The target was a DUF5615 domain-containing protein from Geodermatophilaceae, possibly a single domain of it: MKLLLDEMIGPRVAQELRSRGFDAIAVAERADFRAVPDDAVLDLARVDGRVVVTVNVGDFVRLHQRSLTEGRQHSGIVMVTGQAFPQNRGFIGALVTALTAAAETSSLPGPGEIVYLRSASD

The starting binder was a nanobody, numbered here sequentially along its chain: EVQLVESGGGLVQPGGSLRLSCTASGMTGSILLMGWYRQAPGNQRELAATIYVNGYAKYADSVKGRFTISRDKNTVYLQMNSLKPEDTAVYYCHLYLSIRGGPSPDYWGQGTQVTVSS

Computed backbone of the complex, before any changes:
């Protein structure tokens, strides 16, 4: 299972996921990934077989809807809402825990699917 | 074995042009992106330009409008126009592969010297 974390999710989340044995890359970690338009990020993730993890729900919902219209299937998108994951001191820990749990329970999205990530405490 | 063969560097006067090329071979995966990094003496290697699998091209601010990156299959090109002395550096071809079922590796060329001097 391979993840690509959107630019607004810091590199520490990717580092923690990698320490747990997951193949995770954050856009923010690489000069060649930073400041790339979201549609290019989604295409890059699709070719690399990565599920995108994003806090930018609105933009990626629009891109998902566009993919349905154009018939170009992405490799999956995980939506991280501020309601489920407030960006406070616990954000990194909560996100890493929830992504790990989703991976272990096979709850991550398949091709062309979107999933709204649930907090592990819920 | 992945190999990157670079060419096109050299010595040129300010305002001149050079065209770099880099051909990748021996890949066991799909090219996700190719590009050029550069390193001047005493500096860290920095991104100059990258071209992505979907055709999007990204440039460092310092080269925008003067450099154009393009790709034809396994070959990436960097057209460098209006060259300035501050463009003097070793330019390294970069390749990022998508490998099914594994980590996506980076590969680097040996580097080609570009010198802009009167």
């Amino acid at each position: 299972m391979k993840l690509l974390l959107d630019e607004m999710i810091g590199p520490r989340v990717a580092q923690e996921l990698r320490s747990r044995g997951f193949d995770a890359i954050a856009v923010a970690e690489r000069a060649d990934f930073r400041a790339v338009p979201d549609d290019a990020v989604l295409d890059l993730a699709r070719v690399d077989g990565r599920v995108v993890v994003t806090v930018n729900v609105g933009d990626f919902v629009r891109l998902h809807q566009r993919s349905l219209t154009e018939g170009r299937q992405h490799s999956g998108i995980v939506m991280v809402t501020g309601q489920a994951f407030p960006q406070n001191r616990g954000f990194i820990g909560a996100l890493v825990t929830a992504l790990t749990a989703a991976a272990e329970t096979s709850s991550l999205p398949g091709p062309g699917e979107i999933v709204y990530l649930r907090s592990a405490s819920d | 074995e992945v190999q990157l063969v670079e060419s096109g560097g050299g010595l040129v006067q300010p305002g001149g042009s050079l065209r770099l090329s880099c051909t990748a071979s021996g890949m066991t995966g799909s090219i996700l992106l190719m590009g050029w990094y550069r390193q001047a003496p005493g500096n860290q290697r920095e991104l100059a330009a990258t071209i992505y699998v979907n055709g999007y091209a990204k440039y460092a601010d310092s080269v925008k409008g003067r450099f154009t990156i393009s790709r034809d299959k396994n070959t990436v090109y960097l057209q460098m126009n209006s060259l300035k002395p501050e463009d003097t550096a070793v330019y390294y071809c970069h390749l990022y592969l998508s490998i099914r079922g594994g980590p996506s590796p980076d590969y680097w060329g040996q580097g080609t010297q570009v010198t802009v001097s009167s």

The site combined a helical face (A40, D43, L44, V47, D48), the loop from R30 to P37, and nearby K2, D23, I25 and R50. The nanobody approached it with all three CDRs. Every structure and every verdict on binding below came from computation, not experiment.

The first step, L32→M + Y52→L + S98→K, gave a far poorer predicted binder than the start. In CDR1, M32 kept leucine's contacts with the target's L44, V47 and D48. In CDR2, Y52 had hydrogen-bonded to the target's D32 backbone and lain against V36 and L44, whereas L52 only grazed the surface. In CDR3, K98 lost serine's hydrogen bonds to the target's V47 backbone and D48, and brought positive charge near its K2. No one substitution could be blamed.

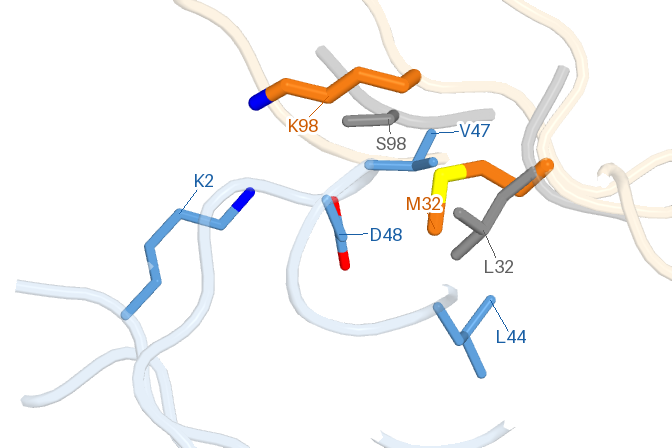
L32→M and S98→K with target K2, L44, V47 and D48; old side chains are gray, new ones orange and target residues blue. Each close-up shows one of several predicted models, with close polar atoms joined by dashes; the text counts only contacts that most of the models share.

N54→L + S98→R + S104→T also made a much poorer predicted binder. The original residues had all hydrogen-bonded to the target's acidic helix, N54 to D43 and both serines to D48. The variant could not be placed reliably, so its contacts offered no explanation.

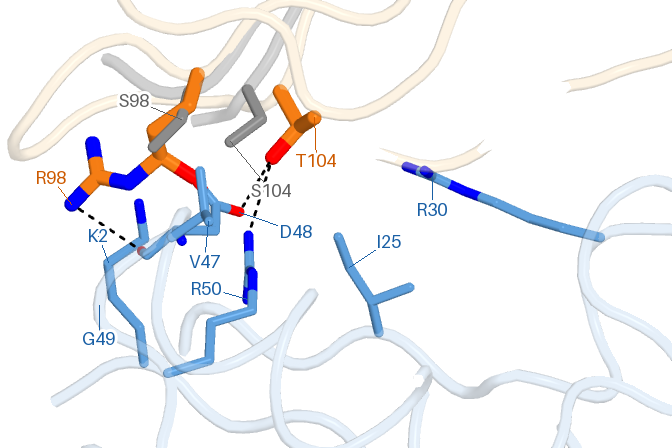
S98→R and S104→T among target residues including K2, V47, D48 and R50.

With L33→G alone, the design became a far poorer predicted binder. This CDR1 leucine had rested on the target's D32 and F33, and glycine made no lasting contact. Removing the side chain probably left a hydrophobic gap, and may also have loosened the loop.

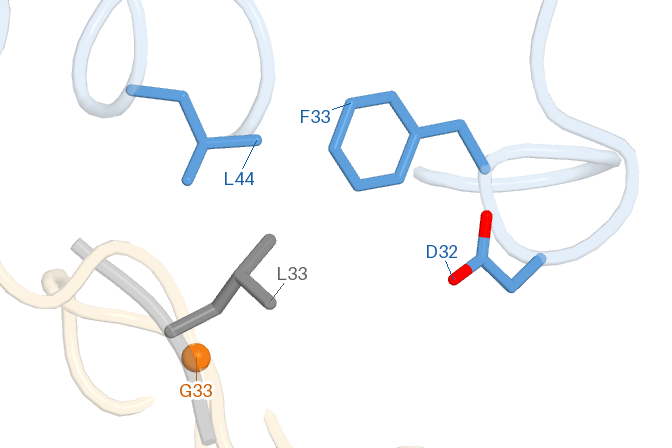
L33→G beside target D32, F33 and L44.

Y52→L + N54→G + Y96→F produced a better predicted binder and became the running best. L52 gave up tyrosine's hydrogen bond but sat against the target's F33, V36 and L44, a nonpolar patch suited to leucine. G54 only brushed the helix, while F96 in CDR3 stayed against the target's R30. The credit could not be divided. Y52→L had also appeared in the first step, so its fit may have depended on the accompanying substitutions.

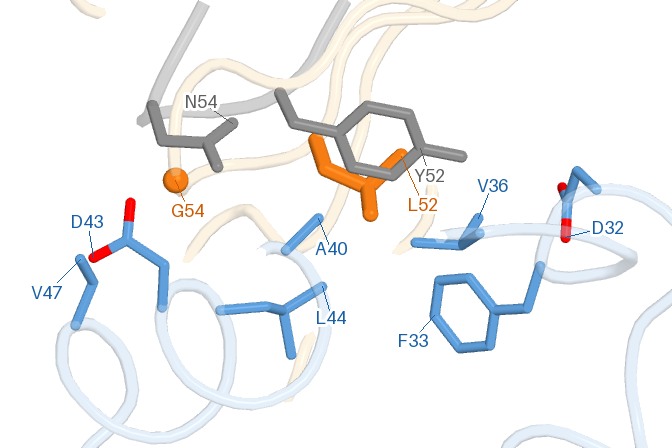
Y52→L and N54→G with target D32, F33, V36, A40, D43, L44 and V47.

L32→M + I99→L + G101→D left predicted binding about level with the running best, which was retained. M32 touched the target's L44 as well as D48. The CDR3 residues 99 and 101 had little contact before or after, which probably explained their tolerance.

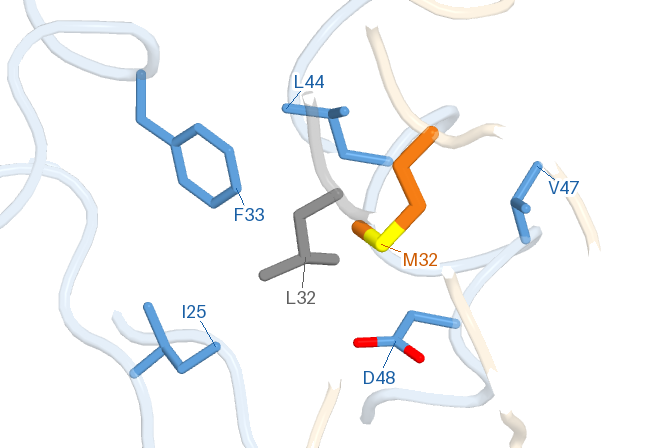
L32→M near target I25, F33, L44, V47 and D48.

A far poorer predicted binder resulted from L32→M + F96→W + D106→V. M32 reached the target's I25 and W96 its F33, but V106 could not keep the salt bridge from CDR3 to the target's R30. New hydrogen bonds formed elsewhere, yet the binder's L33, V53 and K58 each lost a contact. The missing charge pair and a shift to accommodate tryptophan were both plausible causes.

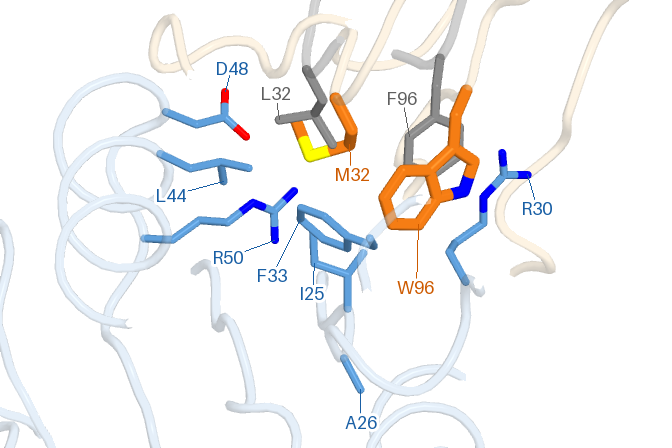
L32→M and F96→W among target residues including I25, R30, F33 and D48.

S98→R on its own yielded a comparable predicted binder and was not kept. In the running best, serine hydrogen-bonded to the target's D48 and R50. Arginine instead lay along D48 and bonded to the V47 backbone, though it came near the like-charged K2. The exchange appeared roughly even.

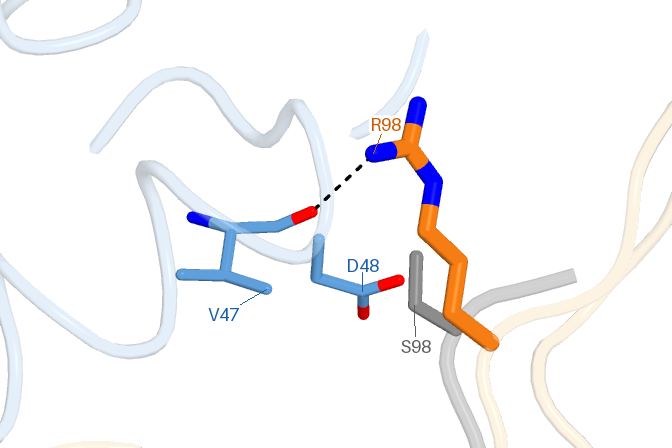
S98→R with target V47 and D48, the old binder laid onto the new pose.

S98→K likewise made no clear difference to predicted binding. Lysine also leaned on the target's D48 and bonded to its V47 backbone. Position 98 thus accepted a long basic side chain in this background, although neither residue formed a salt bridge with D48.

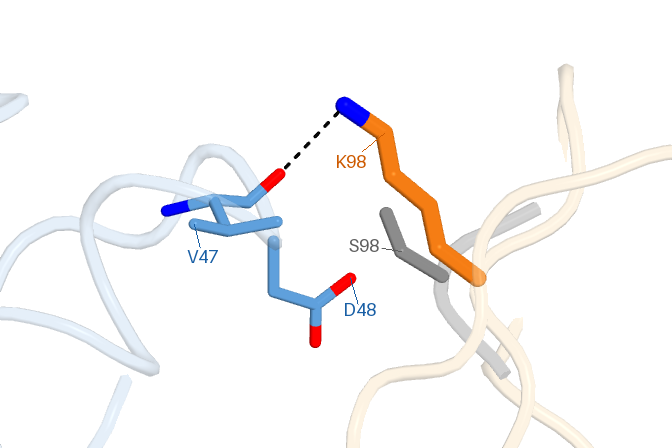
S98→K with target V47 and D48, the old binder laid onto the new pose.

After G102→P, the nanobody was a poorer predicted binder. The backbone of this CDR3 glycine had hydrogen-bonded to the target's D23, whereas proline held no stable contact. Proline has no amide hydrogen and restricts the backbone, and either property could have cost the bond.

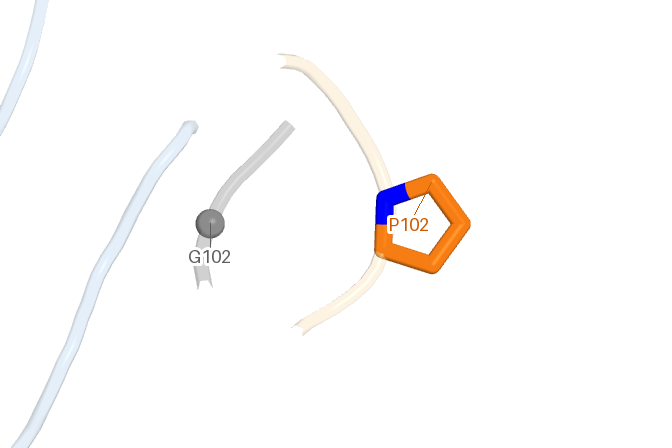
G102→P, the old binder laid onto the new pose, with no target residue near enough to be drawn.

D106→S, too, gave a poorer predicted binder. Serine still hydrogen-bonded to the target's R30, but the salt bridge was gone. That charge pair was apparently worth more than any relief from aspartate's proximity to the target's acidic D32.

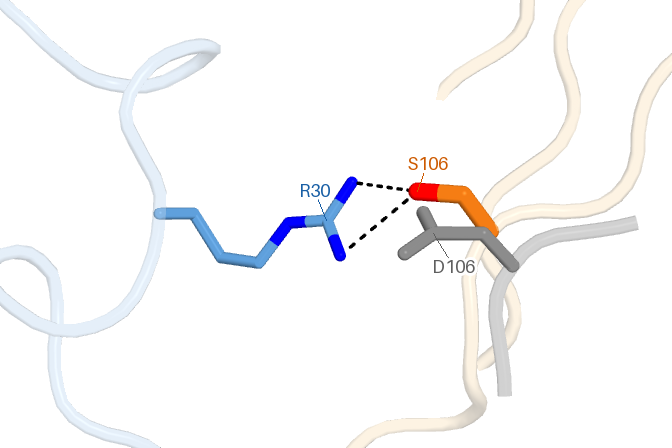
D106→S beside target R30.

L33→R led to a far poorer predicted binder, with no dependable model of the complex. The target's D32 might have seemed a natural partner for arginine, but leucine had also covered the target's F33 ring. A long, charged side chain probably fitted that space badly.

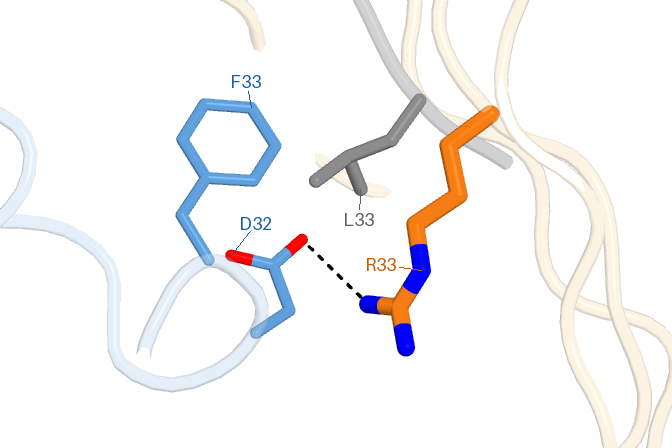
L33→R beside target D32 and F33.

The combination Y56→M + S98→N + D106→W was a much poorer predicted binder as well. It replaced the CDR2 ring resting on the target's V36, P37 and A40, the serine bonded to D48 and R50, and the acid paired with R30. Without a trustworthy pose, these changes could not be weighed separately.

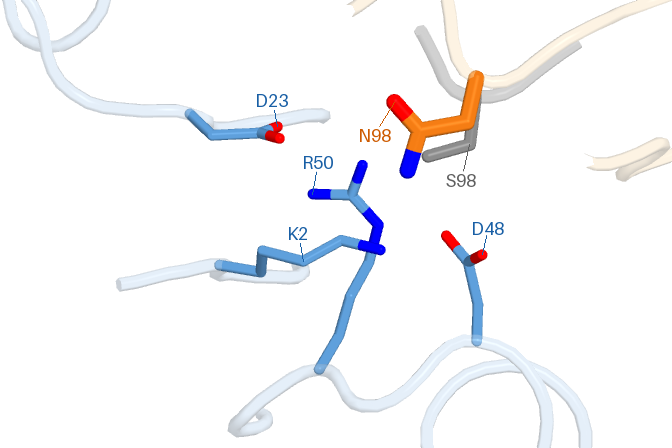
S98→N near target K2, D23, D48 and R50, the variant laid onto the earlier design's pose.

Y56→F made neither a better nor a poorer predicted binder, and tyrosine stayed. Phenylalanine covered the same target residues, V36, P37 and A40, suggesting that the ring supplied the contact and the hydroxyl was dispensable.

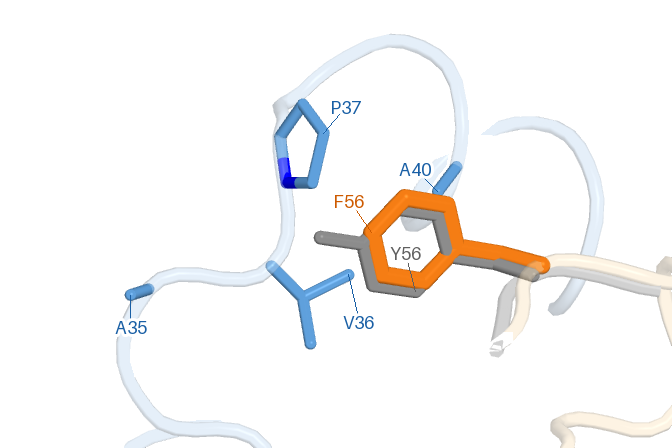
Y56→F against target A35, V36, P37 and A40.

G54→F + Y56→F + D106→E resulted in a poorer predicted binder. F54 pressed on the target's D43, F56 no longer reached A40, and E106 preserved the salt bridge to R30. Since Y56→F alone had been neutral, the likelier causes were a bulky ring against an acidic residue or the longer reach of glutamate.

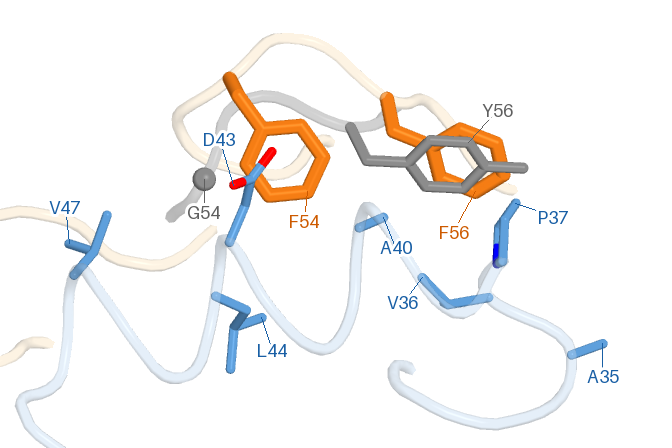
G54→F and Y56→F with target residues including V36, P37, A40 and D43.

S30→D gave a better predicted binder and was carried forward as the running best. This CDR1 serine had only skimmed the target's D48, while aspartate settled against its V47. The contacts did not readily explain the gain, since an acid is no obvious partner for valine.

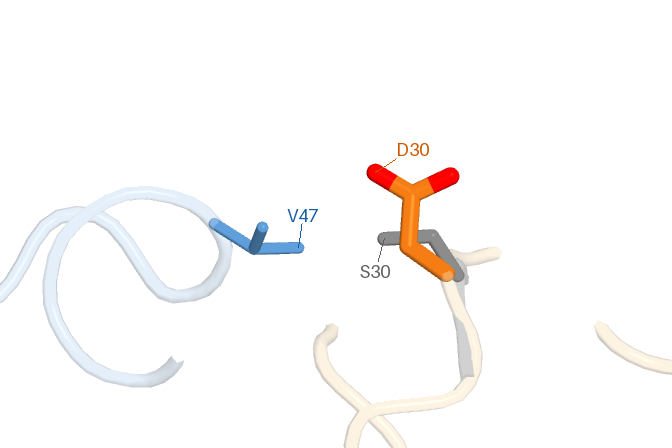
S30→D beside target V47, the old binder laid onto the new pose.

Against that design, L33→F was a poorer predicted binder. The ring kept leucine's contacts with the target's D32 and F33 and extended to L44, but the binder's F96 lost its own contact with the target's F33. The extra bulk may have crowded a space that leucine already filled well.

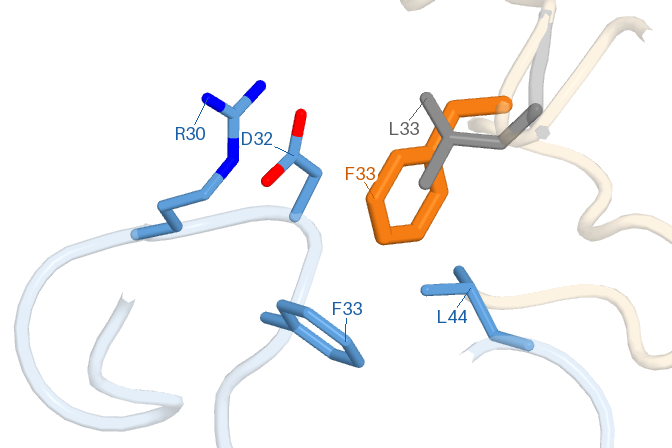
L33→F among target R30, D32, F33 and L44.

The best design overall carried S30→D + Y52→L + N54→G + Y96→F and was a far better predicted binder than the start, with a confidently modelled interface: EVQLVESGGGLVQPGGSLRLSCTASGMTGDILLMGWYRQAPGNQRELAATILVGGYAKYADSVKGRFTISRDKNTVYLQMNSLKPEDTAVYYCHLFLSIRGGPSPDYWGQGTQVTVSS

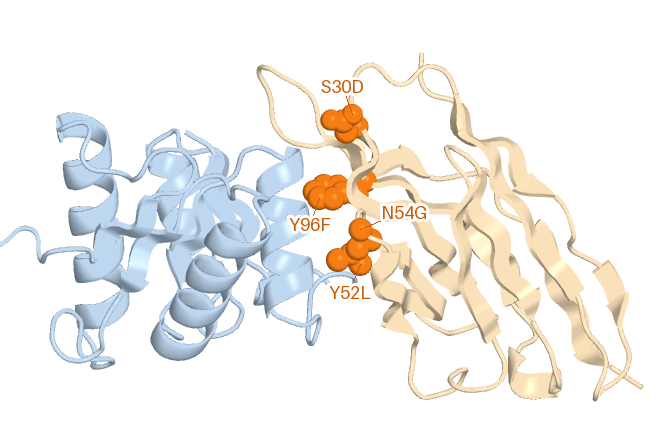
The final complex, target pale blue and binder pale orange, with side chains that differ from the start as orange spheres.

For this target, the predictions favored a close-fitting nonpolar center with polar anchors around it. Binder position 33 was the most exacting: leucine against the target's D32 and F33 outperformed smaller, larger and charged replacements. L32, L52 and V53 covered the target's helix around L44 and V47, F96 met its I25, R30 and F33, and either tyrosine or phenylalanine at 56 served for V36, P37 and A40. L52, G54 and F96 were supported only as a set.

Among the polar positions, the predictions favored aspartate at 106 to pair with the target's R30, and aspartate at 30 for less clear reasons. The binder's K58 bonded to the target's loop backbone and S98 and S104 to D48, though 98 also tolerated lysine or arginine. The changes to avoid were replacing L33, removing the charge at 106, placing proline at 102 and, more tentatively, adding bulk at 54.